Substitutions in an antibody Fv directed at a plasmid stabilization protein

The target is a plasmid stabilization protein from Flavobacteriaceae.

Target sequence: MVREIIWTNNAEADLNFCFSEFLEHCESLDVTKRIFIEIYNSVSILATNAEIYKLDLLKKNNKGNIRFFEKHSYRISYLIDTKFVYILRIRPSRKEPLEF

Starting Fv, numbered sequentially along each chain: VH: QVQLVESGGGVVRPGRSLRLSCAASGFIIFLYGMNWVRQAPGKGLEWVAYITGIEGDTYYRDSVKGRFTISRDDSKNTLYLQMNSLRTEDTAVYYCARDNQVFRISPDFRITLAVWGLGTTVTVSS VL: DIVMTQSPLSLSVTPGEPASISCRSSQSLLNSNGRNVLDWYLQKPGHSPQLLIYLASNRFSGVPDRFSGSGSGTEYTLKISRVEAEDVGVYYCMQSLQLPPTFGQGTKLEIK

Co-folded model of the target and the binder:
Amino acid sequence: MVREIIWTNNAEADLNFCFSEFLEHCESLDVTKRIFIEIYNSVSILATNAEIYKLDLLKKNNKGNIRFFEKHSYRISYLIDTKFVYILRIRPSRKEPLEF
Amino acid sequence: QVQLVESGGGVVRPGRSLRLSCAASGFIIFLYGMNWVRQAPGKGLEWVAYITGIEGDTYYRDSVKGRFTISRDDSKNTLYLQMNSLRTEDTAVYYCARDNQVFRISPDFRITLAVWGLGTTVTVSS
Amino acid sequence: DIVMTQSPLSLSVTPGEPASISCRSSQSLLNSNGRNVLDWYLQKPGHSPQLLIYLASNRFSGVPDRFSGSGSGTEYTLKISRVEAEDVGVYYCMQSLQLPPTFGQGTKLEIK
């Protein structure tokens, strides 16, 4: 079964913000592009293997369909649905988890 | 705020070249599919070219293939359309337009033109 | 290429009355995931186009709820429940199921 990956408005805004912040810090467009290509590729496996990552045990309000993984010190959260995987948020890993 | 501004239009003779620019602000152009759409005087809309976000794969309508090149300069956050061997039939207002979605991992191909520039006019005449 | 045919090509509407614009495709726009890959755009006089409806029936952000889209397969309809003066312009349907994306020829809406 192949699910479609859907970027939520929040995840899209997060991606643009994280890209800009990383670029300001590292001052290399080539490095920033490579990092975010790798984050993009890490999300693609969710289309066919959405259940490969476990629930974040620190998220007590999770209903069992929201999962996290980390790539390049970014935490990517996503929601598993019947035909879709929704990318919910992208945040630096050192921040506190969101309540949802 | 998200904005697209085209420039580089003008009046040229057939067989000459022009390069159109589309400056993007409020978003990272590298992350989005980008399009050129044109409108001949008194006519409807016609899609011209598309470049995918990230991979940068390019697609063209048949009538411009081999003559036009879509590209982007990610360091300048700018989209380009290089137009060579211009013909009178290429006379139009040219719009750049951004796809609605950042990444497409789905098997669905789709272009939804959510953000449009103001347009730049190209006139090709003797 | 998928041919998109709009009707009517022009209509004149009294403010407050409904309007309906049809779009027919030369082949089905239904993709393998059950979505109809058809969008509606409005170009107001002197302006660039703007997205109204995507995937046949979804209103884009900021589009008034008097606009609605429906249809499936080869036949699609854009409806305006109560036309306002600001709705004047040319309406285009566009398919992007296949390259090249293709537009209908446009429907000009005018106020009586």
């Amino acid at each position: 079964m192949v699910r479609e990956i859907i970027w939520t408005n929040n995840a899209e805004a997060d991606l643009n913000f994280c890209f800009s912040e990383f670029l300001e810090h590292c001052e290399s467009l080539d490095v920033t592009k490579r990092i975010f290509i790798e984050i993009y590729n890490s999300v693609s496996i969710l289309a066919t293997n959405a259940e490969i990552y476990k629930l974040d045990l620190l998220k007590k309000n999770n209903k069992g369909n929201i999962r996290f993984f980390e790539k390049h010190s970014y935490r990517i959260s996503y929601l598993i649905d019947t035909k879709f995987v929704y990318i919910l948020r992208i945040r630096p890993s050192r921040k506190e988890p969101l309540e949802f | 705020q998200v904005q697209l501004v085209e420039s580089g239009g003008g009046v040229v003779r057939p067989g000459r070249s022009l390069r159109l620019s589309c400056a993007a602000s409020g978003f990272i152009i590298f992350l989005y599919g980008m399009n050129w759409v044109r409108q001949a005087p008194g006519k409807g809309l016609e899609w011209v070219a598309y470049i995918t976000g990230i991979e940068g794969d390019t697609y063209y309508r048949d009538s411009v293939k081999g003559r036009f090149t879509i590209s982007r300069d990610d360091s300048k956050n700018t989209l380009y359309l290089q137009m060579n061997s211009l013909r009178t039939e290429d006379t139009a207002v040219y719009y750049c337009a951004r796809d609605n979605q950042v990444f497409r991992i789905s098997p669905d191909f789709r272009i939804t033109l959510a953000v449009w520039g103001l347009g730049t006019t190209v006139t090709v005449s003797s | 290429d998928i041919v998109m045919t709009q009707s009517p090509l022009s209509l004149s509407v009294t403010p407050g009355e409904p309007a309906s614009i049809s779009c027919r495709s030369s082949q089905s726009l239904l993709n393998s995931n059950g979505r109809n890959v058809l969008d509606w755009y409005l170009q107001k006089p002197g302006h660039s186009p703007q997205l109204l409806i995507y995937l046949a029936s979804n209103r884009f952000s900021g589009v008034p709820d008097r606009f609605s889209g429906s249809g499936s397969g080869t036949e699609y309809t854009l409806k305006i429940s109560r036309v306002e003066a600001e709705d004047v312009g040319v309406y285009y349907c566009m398919q992007s199921l296949q390259l090249p994306p293709t537009f209908g020829q446009g429907t000009k809406l005018e106020i009586k």

All structures and binding outcomes described here are computed predictions, and none comes from an experiment.

The first variant carries heavy-chain p.Ile105Thr in CDR-H3, where the isoleucine rests against target Ile5, Tyr40, Val43 and Ser44. Think of this substitution as a predicted upgrade to binding; the variant becomes the current lead. The threonine only grazes target Ile5 and Tyr40, and heavy-chain Arg104 loses a backbone hydrogen bond to Tyr40, while heavy-chain Arg110 gains a salt bridge with target Glu4. With so much packing given up, the contacts do not readily explain the gain.

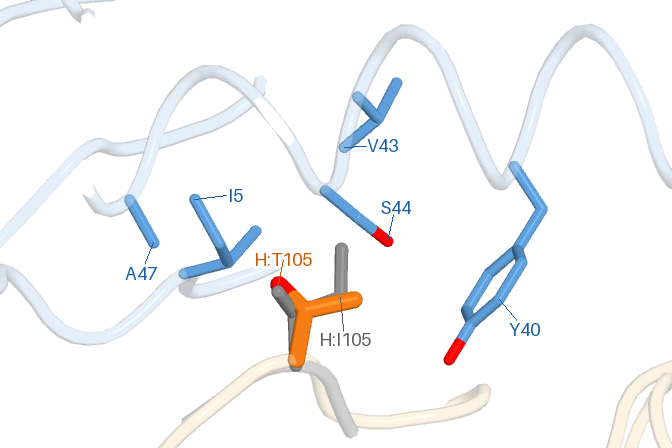
Heavy-chain p.Ile105Thr, with the old side chain in gray, the new one in orange, and target Ile5, Tyr40, Val43 and Ser44 in blue. Only one of the repeated predictions is pictured each time, with dashes for its possible hydrogen bonds; some don't hold up in repeat predictions, and the text doesn't count them.

Heavy-chain p.Leu31Val/p.Arg110His alters both that Glu4 partner and a CDR-H1 leucine lying against target Leu15, Asn16 and Phe19. Modeling suggests that the Fv loses much of its affinity, and the current lead stands. Val31 reaches only Leu15, and His110 makes no lasting contact. Heavy-chain Arg98 also loses its salt bridge with target Glu12, and heavy-chain Phe103 parts from target Trp7. Either the shorter hydrophobic side chain or the lost charge could be responsible.

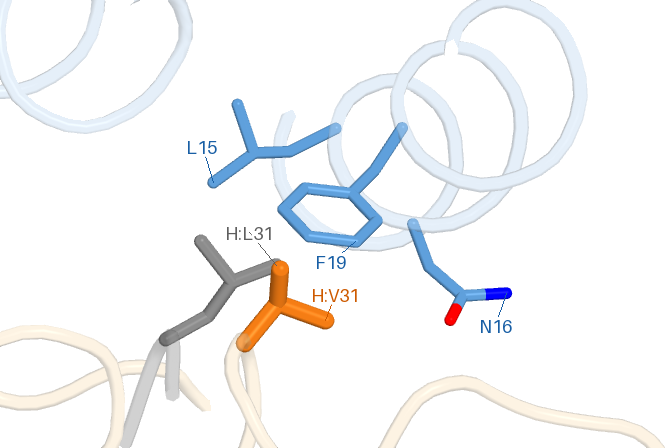
Heavy-chain p.Leu31Val beside target Leu15, Asn16 and Phe19.

The next variant, heavy-chain p.Phe27Ser/p.Arg104Tyr, replaces a CDR-H1 phenylalanine that brushes target Asn16 and a CDR-H3 arginine that pairs with target Glu4. The prediction for the pair: a far worse binder. Ser27 still brushes Asn16, and Tyr104 scarcely reaches target Asn41. The Fv shifts, moving heavy-chain Val102 from target Glu12 to Tyr40 and separating heavy-chain Leu31 and Phe103 from target Asn16 and Trp7, respectively. The lost salt bridge may matter, as may any support Phe27 gives its own loop, but the two cannot be separated here.

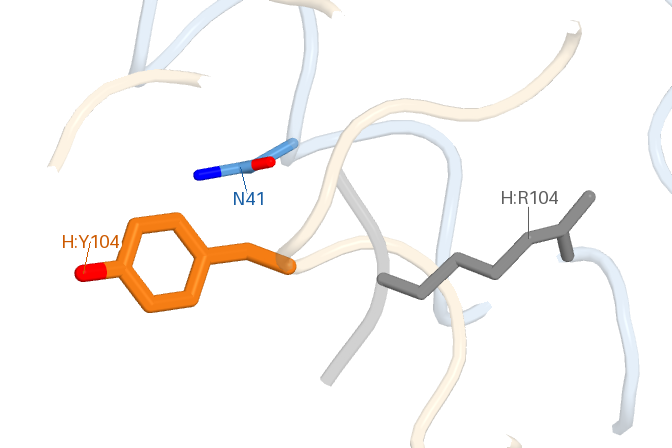
Heavy-chain p.Arg104Tyr near target Asn41, with the old binder superimposed on the new pose.

Heavy-chain p.Phe103Pro removes a CDR-H3 ring seated among target Trp7, Leu15 and Tyr40. It can be regarded as a computed downgrade to binding and is not kept. Pro103 offers only a backbone hydrogen bond to Tyr40, and heavy-chain Arg110 loses its salt bridge with target Glu4. Proline is probably too compact to cover this nonpolar patch.

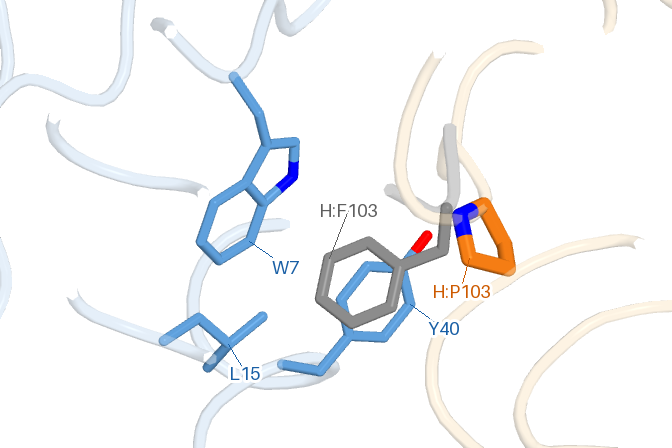
Heavy-chain p.Phe103Pro with target Trp7, Leu15 and Tyr40.

In CDR-H2, heavy-chain p.Ile54Val shortens a side chain that leans on target Ile37. Modeling suggests that the Fv gains affinity, and this variant, which retains heavy-chain Thr105, becomes the current lead. Val54 has only slight contact with Ile37, while heavy-chain Gln101 gains a hydrogen bond to the backbone of target Trp7. The smaller residue may let the neighboring CDR-H3 settle more favorably.

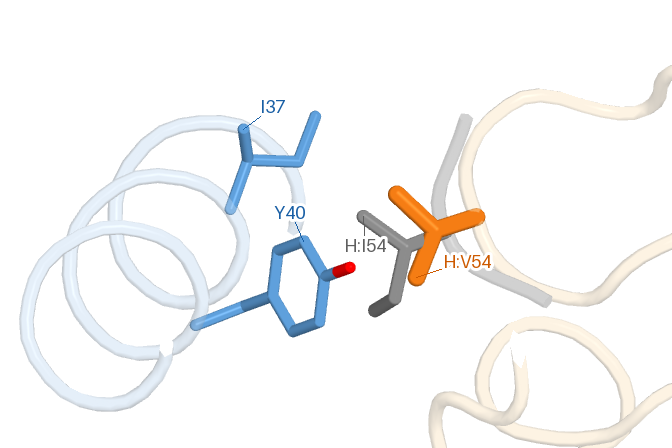
Heavy-chain p.Ile54Val beside target Ile37 and Tyr40.

Heavy-chain p.Phe30Asp puts a short acid in place of a CDR-H1 ring that contacts target Phe19, Lys33 and Ile37. The computed result: a far worse binder. The variant cannot be placed reliably on the target, so its contacts are unknown. Although Lys33 is a possible charge partner, burying a carboxylate against Phe19 and Ile37 probably costs more than that pairing could return.

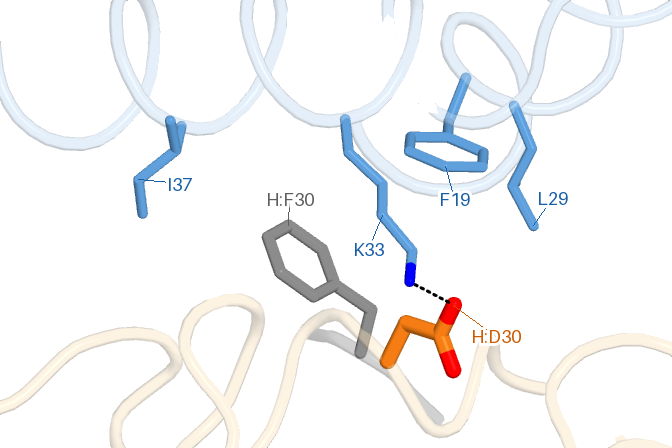
Heavy-chain p.Phe30Asp with target Phe19, Leu29, Lys33 and Ile37.

In the same loop, heavy-chain p.Tyr32Ser replaces a tyrosine that lies against target Glu12 and hydrogen-bonds to both Glu12 and Asn16. Think of it as a large predicted downgrade to binding. Ser32 has no stable partner, and the Fv repositions. Heavy-chain Ile28 loses its backbone hydrogen bond to Asn16 and meets target Leu15, heavy-chain Leu31 moves from Asn16 to target Tyr40, and heavy-chain Val102 leaves target Trp7. Serine keeps a hydroxyl but presumably cannot carry it far enough to anchor the loop.

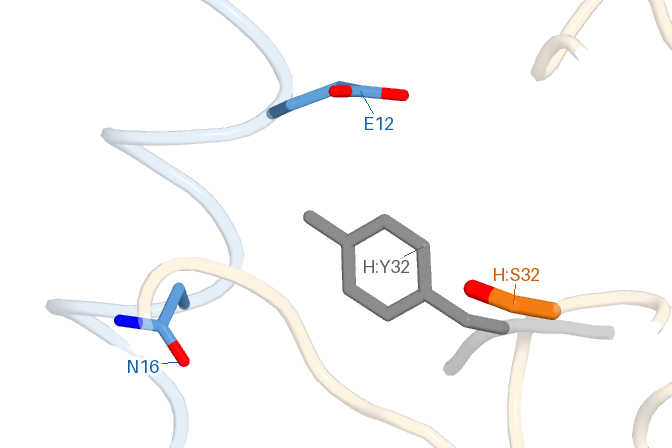
Heavy-chain p.Tyr32Ser with target Glu12 and Asn16.

Heavy-chain p.Val102Pro/p.Thr105Ile changes a valine that contacts target Trp7, Glu12 and Leu15, and restores the starting residue where threonine skims target Tyr40. In the model, the Fv gains affinity, and the variant becomes the current lead, with heavy-chain Val54 carried forward. Pro102 keeps the valine's partners. Ile105 again meets target Ile5, Tyr40, Val43 and Ser44, and forms a backbone-to-backbone hydrogen bond with Ile5. Heavy-chain Arg104 gains a salt bridge with target Glu4, and heavy-chain Pro107 settles against target Val2 and Glu4. Proline may stiffen CDR-H3 in a shape that suits isoleucine, which would reconcile this result with the earlier preference for threonine, but neither substitution can be credited alone.

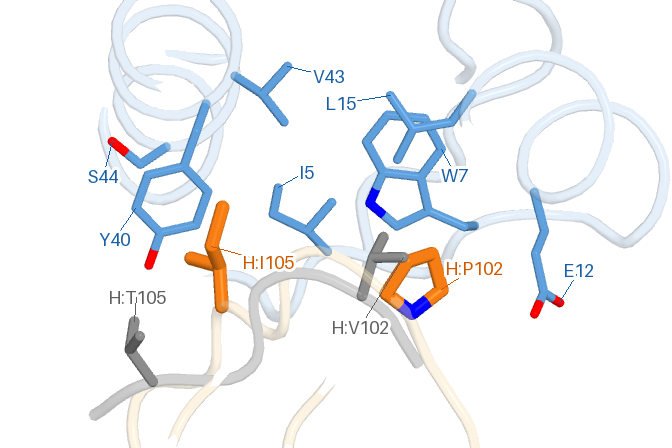
Heavy-chain p.Val102Pro/p.Thr105Ile with target Ile5, Trp7, Glu12, Leu15 and Tyr40, the old binder overlaid on the new pose.

Light-chain p.Asn33Arg alters a CDR-L1 asparagine that hydrogen-bonds to the backbone of target Val2 and makes a backbone hydrogen bond to target Lys83. The prediction: essentially no change in binding, so the current lead stays. Arg33 only brushes those residues, and heavy-chain Phe103 loses contact with target Ile39. These hydrogen bonds to target loops probably contribute little.

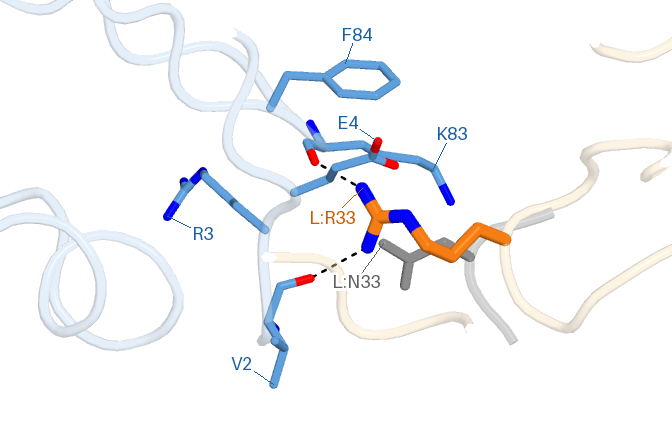
Light-chain p.Asn33Arg near target Val2, Arg3, Glu4, Lys83 and Phe84.

Heavy-chain p.Tyr32Phe/p.Gln101Trp removes the hydroxyl from the tyrosine bonded to target Glu12 and Asn16, and enlarges a glutamine that lies against target Ile6 and Trp7 and bonds to the Trp7 backbone. The pair amounts to a large downgrade in predicted binding. In a shifted pose, Phe32 grazes target Glu12 and Tyr40, while Trp101 contacts Ile6 and hydrogen-bonds to target Glu4. Heavy-chain Ile28 again loses its hydrogen bond to Asn16, and heavy-chain Leu31 its packing there. The resemblance to p.Tyr32Ser suggests a role for the tyrosine hydroxyl, although the bulky tryptophan could also displace the Fv.

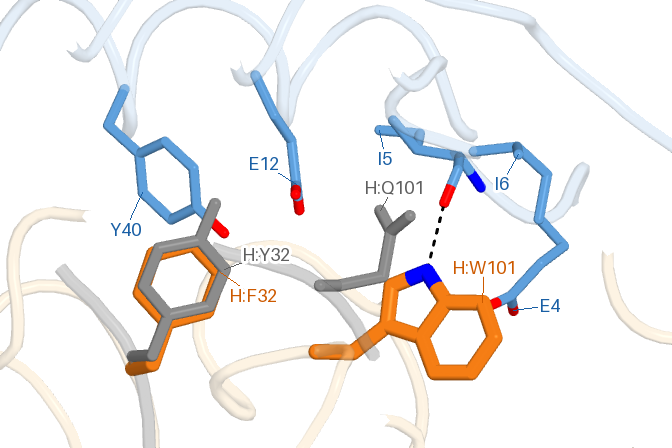
Heavy-chain p.Tyr32Phe/p.Gln101Trp with target Glu4, Ile6, Glu12 and Tyr40, the old binder overlaid on the new pose.

Heavy-chain p.Leu31His replaces the leucine that now sits against target Leu15 and Asn16. Modeling suggests that the Fv loses affinity. His31 contacts target Leu15 and Phe19, while heavy-chain Val54 and Glu55 no longer rest on target Tyr40 and heavy-chain Phe103 leaves target Ile39. A flat, polar ring probably fits this helical surface less well than leucine does.

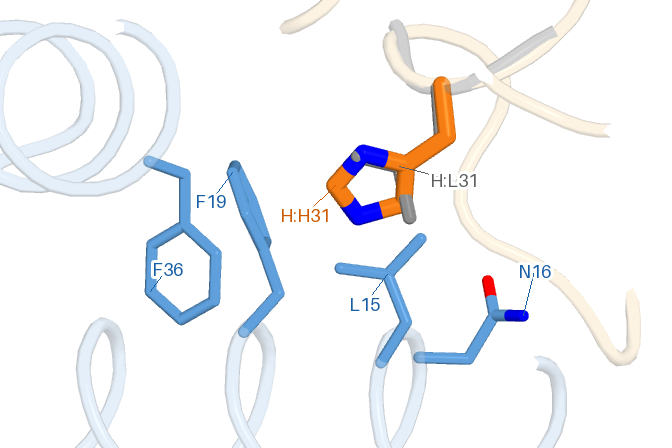
Heavy-chain p.Leu31His with target Leu15, Asn16, Phe19 and Phe36.

Heavy-chain p.Phe30Glu introduces a longer acid where the ring meets target Phe19, Lys33 and Ile37. The modeled outcome: a far worse binder. As with aspartate, no dependable binding geometry emerges. The extra reach evidently does not compensate, which supports the inference that this site needs nonpolar bulk.

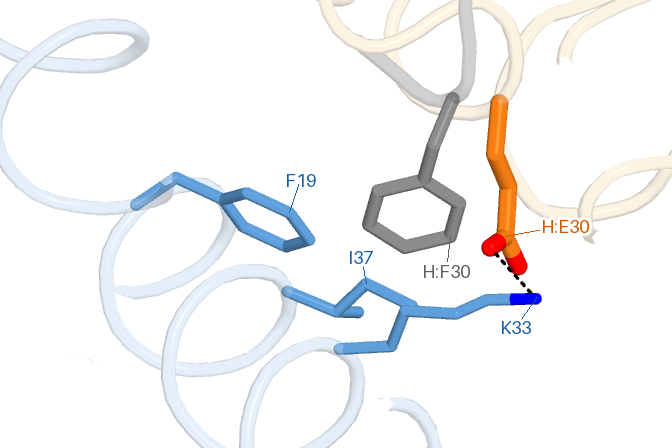
Heavy-chain p.Phe30Glu with target Phe19, Lys33 and Ile37.

Heavy-chain p.Phe103Leu/p.Ile105Asp replaces a ring now surrounded by target Trp7, Leu15, Phe36, Ile39 and Tyr40, along with the isoleucine that spans target Ile5, Tyr40, Val43 and Ser44. Think of the pair as an expected downgrade to binding. Leu103 keeps Trp7, Leu15 and Tyr40 but misses Phe36 and Ile39. Asp105 retains only Tyr40 and lacks the backbone bond to Ile5. Both poorer filling and a charge on a largely nonpolar surface may contribute.

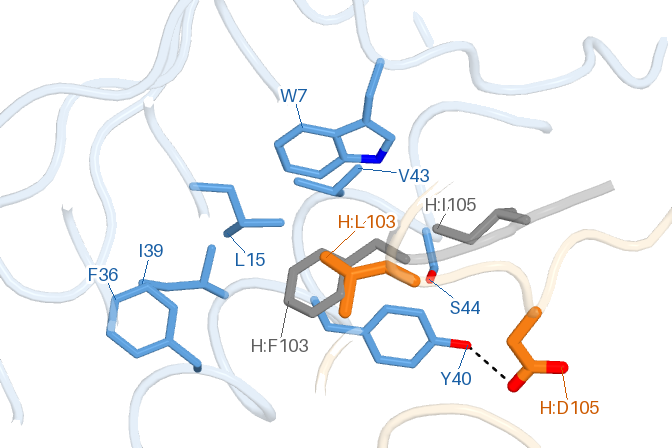
Heavy-chain p.Phe103Leu/p.Ile105Asp with target Trp7, Leu15, Phe36, Ile39, Tyr40, Val43 and Ser44.

Heavy-chain p.Glu55Leu changes a CDR-H2 glutamate that both rests on and hydrogen-bonds to target Tyr40. Modeling suggests that the Fv retains about the same affinity, and the substitution is not adopted. Leu55 preserves the packing without the hydrogen bond, and light-chain Asn33 loses its bond to target Val2. The polar link to Tyr40 appears dispensable.

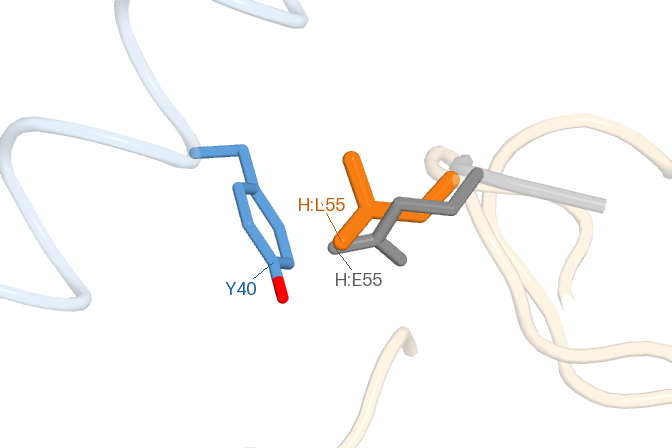
Heavy-chain p.Glu55Leu beside target Tyr40.

Heavy-chain p.Arg110His, now on its own, replaces an arginine paired with target Glu4. The computed result: little change in binding, and no change of lead. His110 makes no persistent contact, and the bond from light-chain Asn33 to target Val2 lapses. Glu4 has other partners in heavy-chain Arg104 and light-chain Arg35, which may make this salt bridge redundant. The result points to p.Leu31Val as the likelier cause of the loss when the two were combined, although the lead was then different.

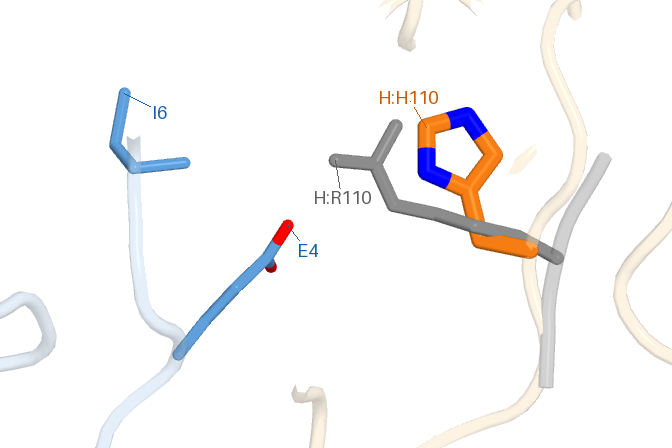
Heavy-chain p.Arg110His with target Glu4 and Ile6.

Heavy-chain p.Glu55Val places a small branched residue where the glutamate engages target Tyr40. It is best read as neutral for predicted binding, and the current lead is retained. Val55 hardly reaches the tyrosine, suggesting that even the packing at this position adds little.

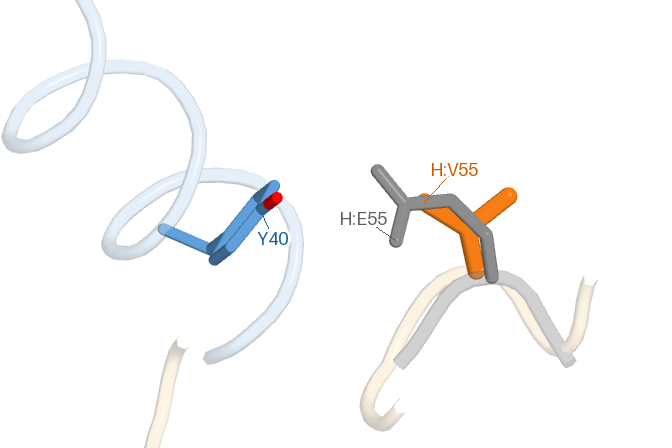
Heavy-chain p.Glu55Val beside target Tyr40.

Light-chain p.Leu97Val shortens a CDR-L3 residue that has no consistent contact with the target. In the model, the Fv keeps roughly its affinity, and the substitution is not carried forward. Val97 likewise stays clear of the target, which probably explains the tolerance, even though heavy-chain Phe103 loses contact with target Ile39 and light-chain Asn33 its bond to target Val2.

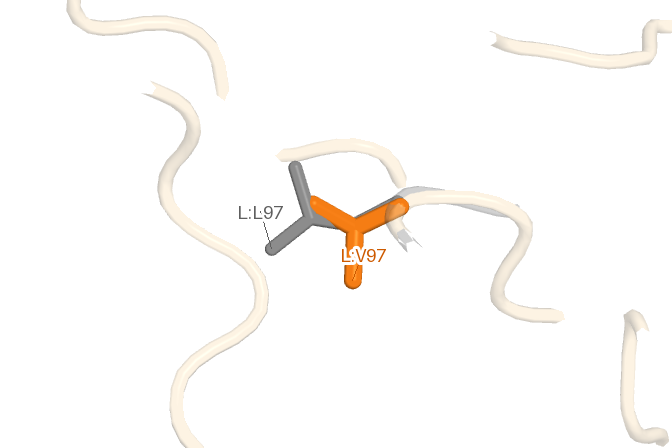
Light-chain p.Leu97Val, with no target residue near enough to be shown.

The best design overall is the lead established by heavy-chain p.Val102Pro/p.Thr105Ile. Because position 105 returns to isoleucine, it differs from the start only by heavy-chain p.Ile54Val/p.Val102Pro. It is predicted to bind far better than the starting Fv, and its interface is modeled with confidence.

Final Fv: VH: QVQLVESGGGVVRPGRSLRLSCAASGFIIFLYGMNWVRQAPGKGLEWVAYITGVEGDTYYRDSVKGRFTISRDDSKNTLYLQMNSLRTEDTAVYYCARDNQPFRISPDFRITLAVWGLGTTVTVSS VL: DIVMTQSPLSLSVTPGEPASISCRSSQSLLNSNGRNVLDWYLQKPGHSPQLLIYLASNRFSGVPDRFSGSGSGTEYTLKISRVEAEDVGVYYCMQSLQLPPTFGQGTKLEIK

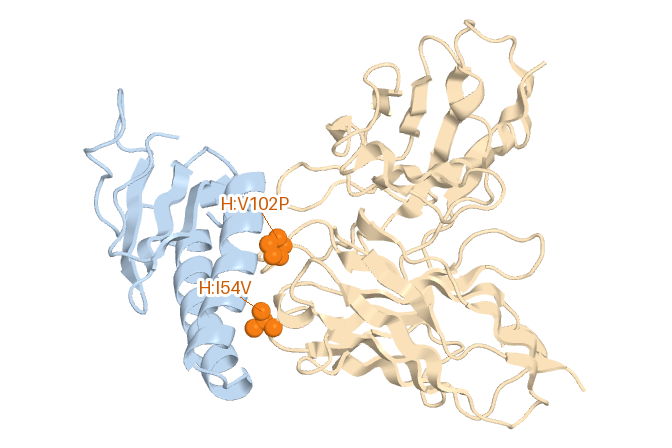
The final complex, with the target in pale blue, the Fv in pale orange and the side chains that differ from the start as orange spheres.

Against this target, the predictions favor an interface carried by heavy-chain CDR-H1 and CDR-H3. In CDR-H1, they favor a large nonpolar residue, Phe30, against target Phe19, Lys33 and Ile37, an aliphatic Leu31 against target Leu15 and Asn16, and Tyr32 to bring a hydroxyl to target Glu12 and Asn16. In CDR-H3, they favor an aromatic Phe103 among target Trp7, Leu15 and Tyr40, together with the combination of Pro102 and Ile105, although threonine is preferred at 105 in the starting background. Heavy-chain Gln101, bonded to the target Trp7 backbone, and Arg104, paired with target Glu4, are prudent to keep, though neither is varied alone. Valine is favored over isoleucine at heavy-chain position 54.

Heavy-chain positions 55 and 110 and light-chain positions 33 and 97 tolerate the substitutions tried, with no predicted gain. The heavy-chain changes the predictions disfavor are an acid at 30, histidine and probably valine at 31, loss of tyrosine at 32, proline at 103, and the pairs p.Phe27Ser/p.Arg104Tyr, p.Tyr32Phe/p.Gln101Trp and p.Phe103Leu/p.Ile105Asp.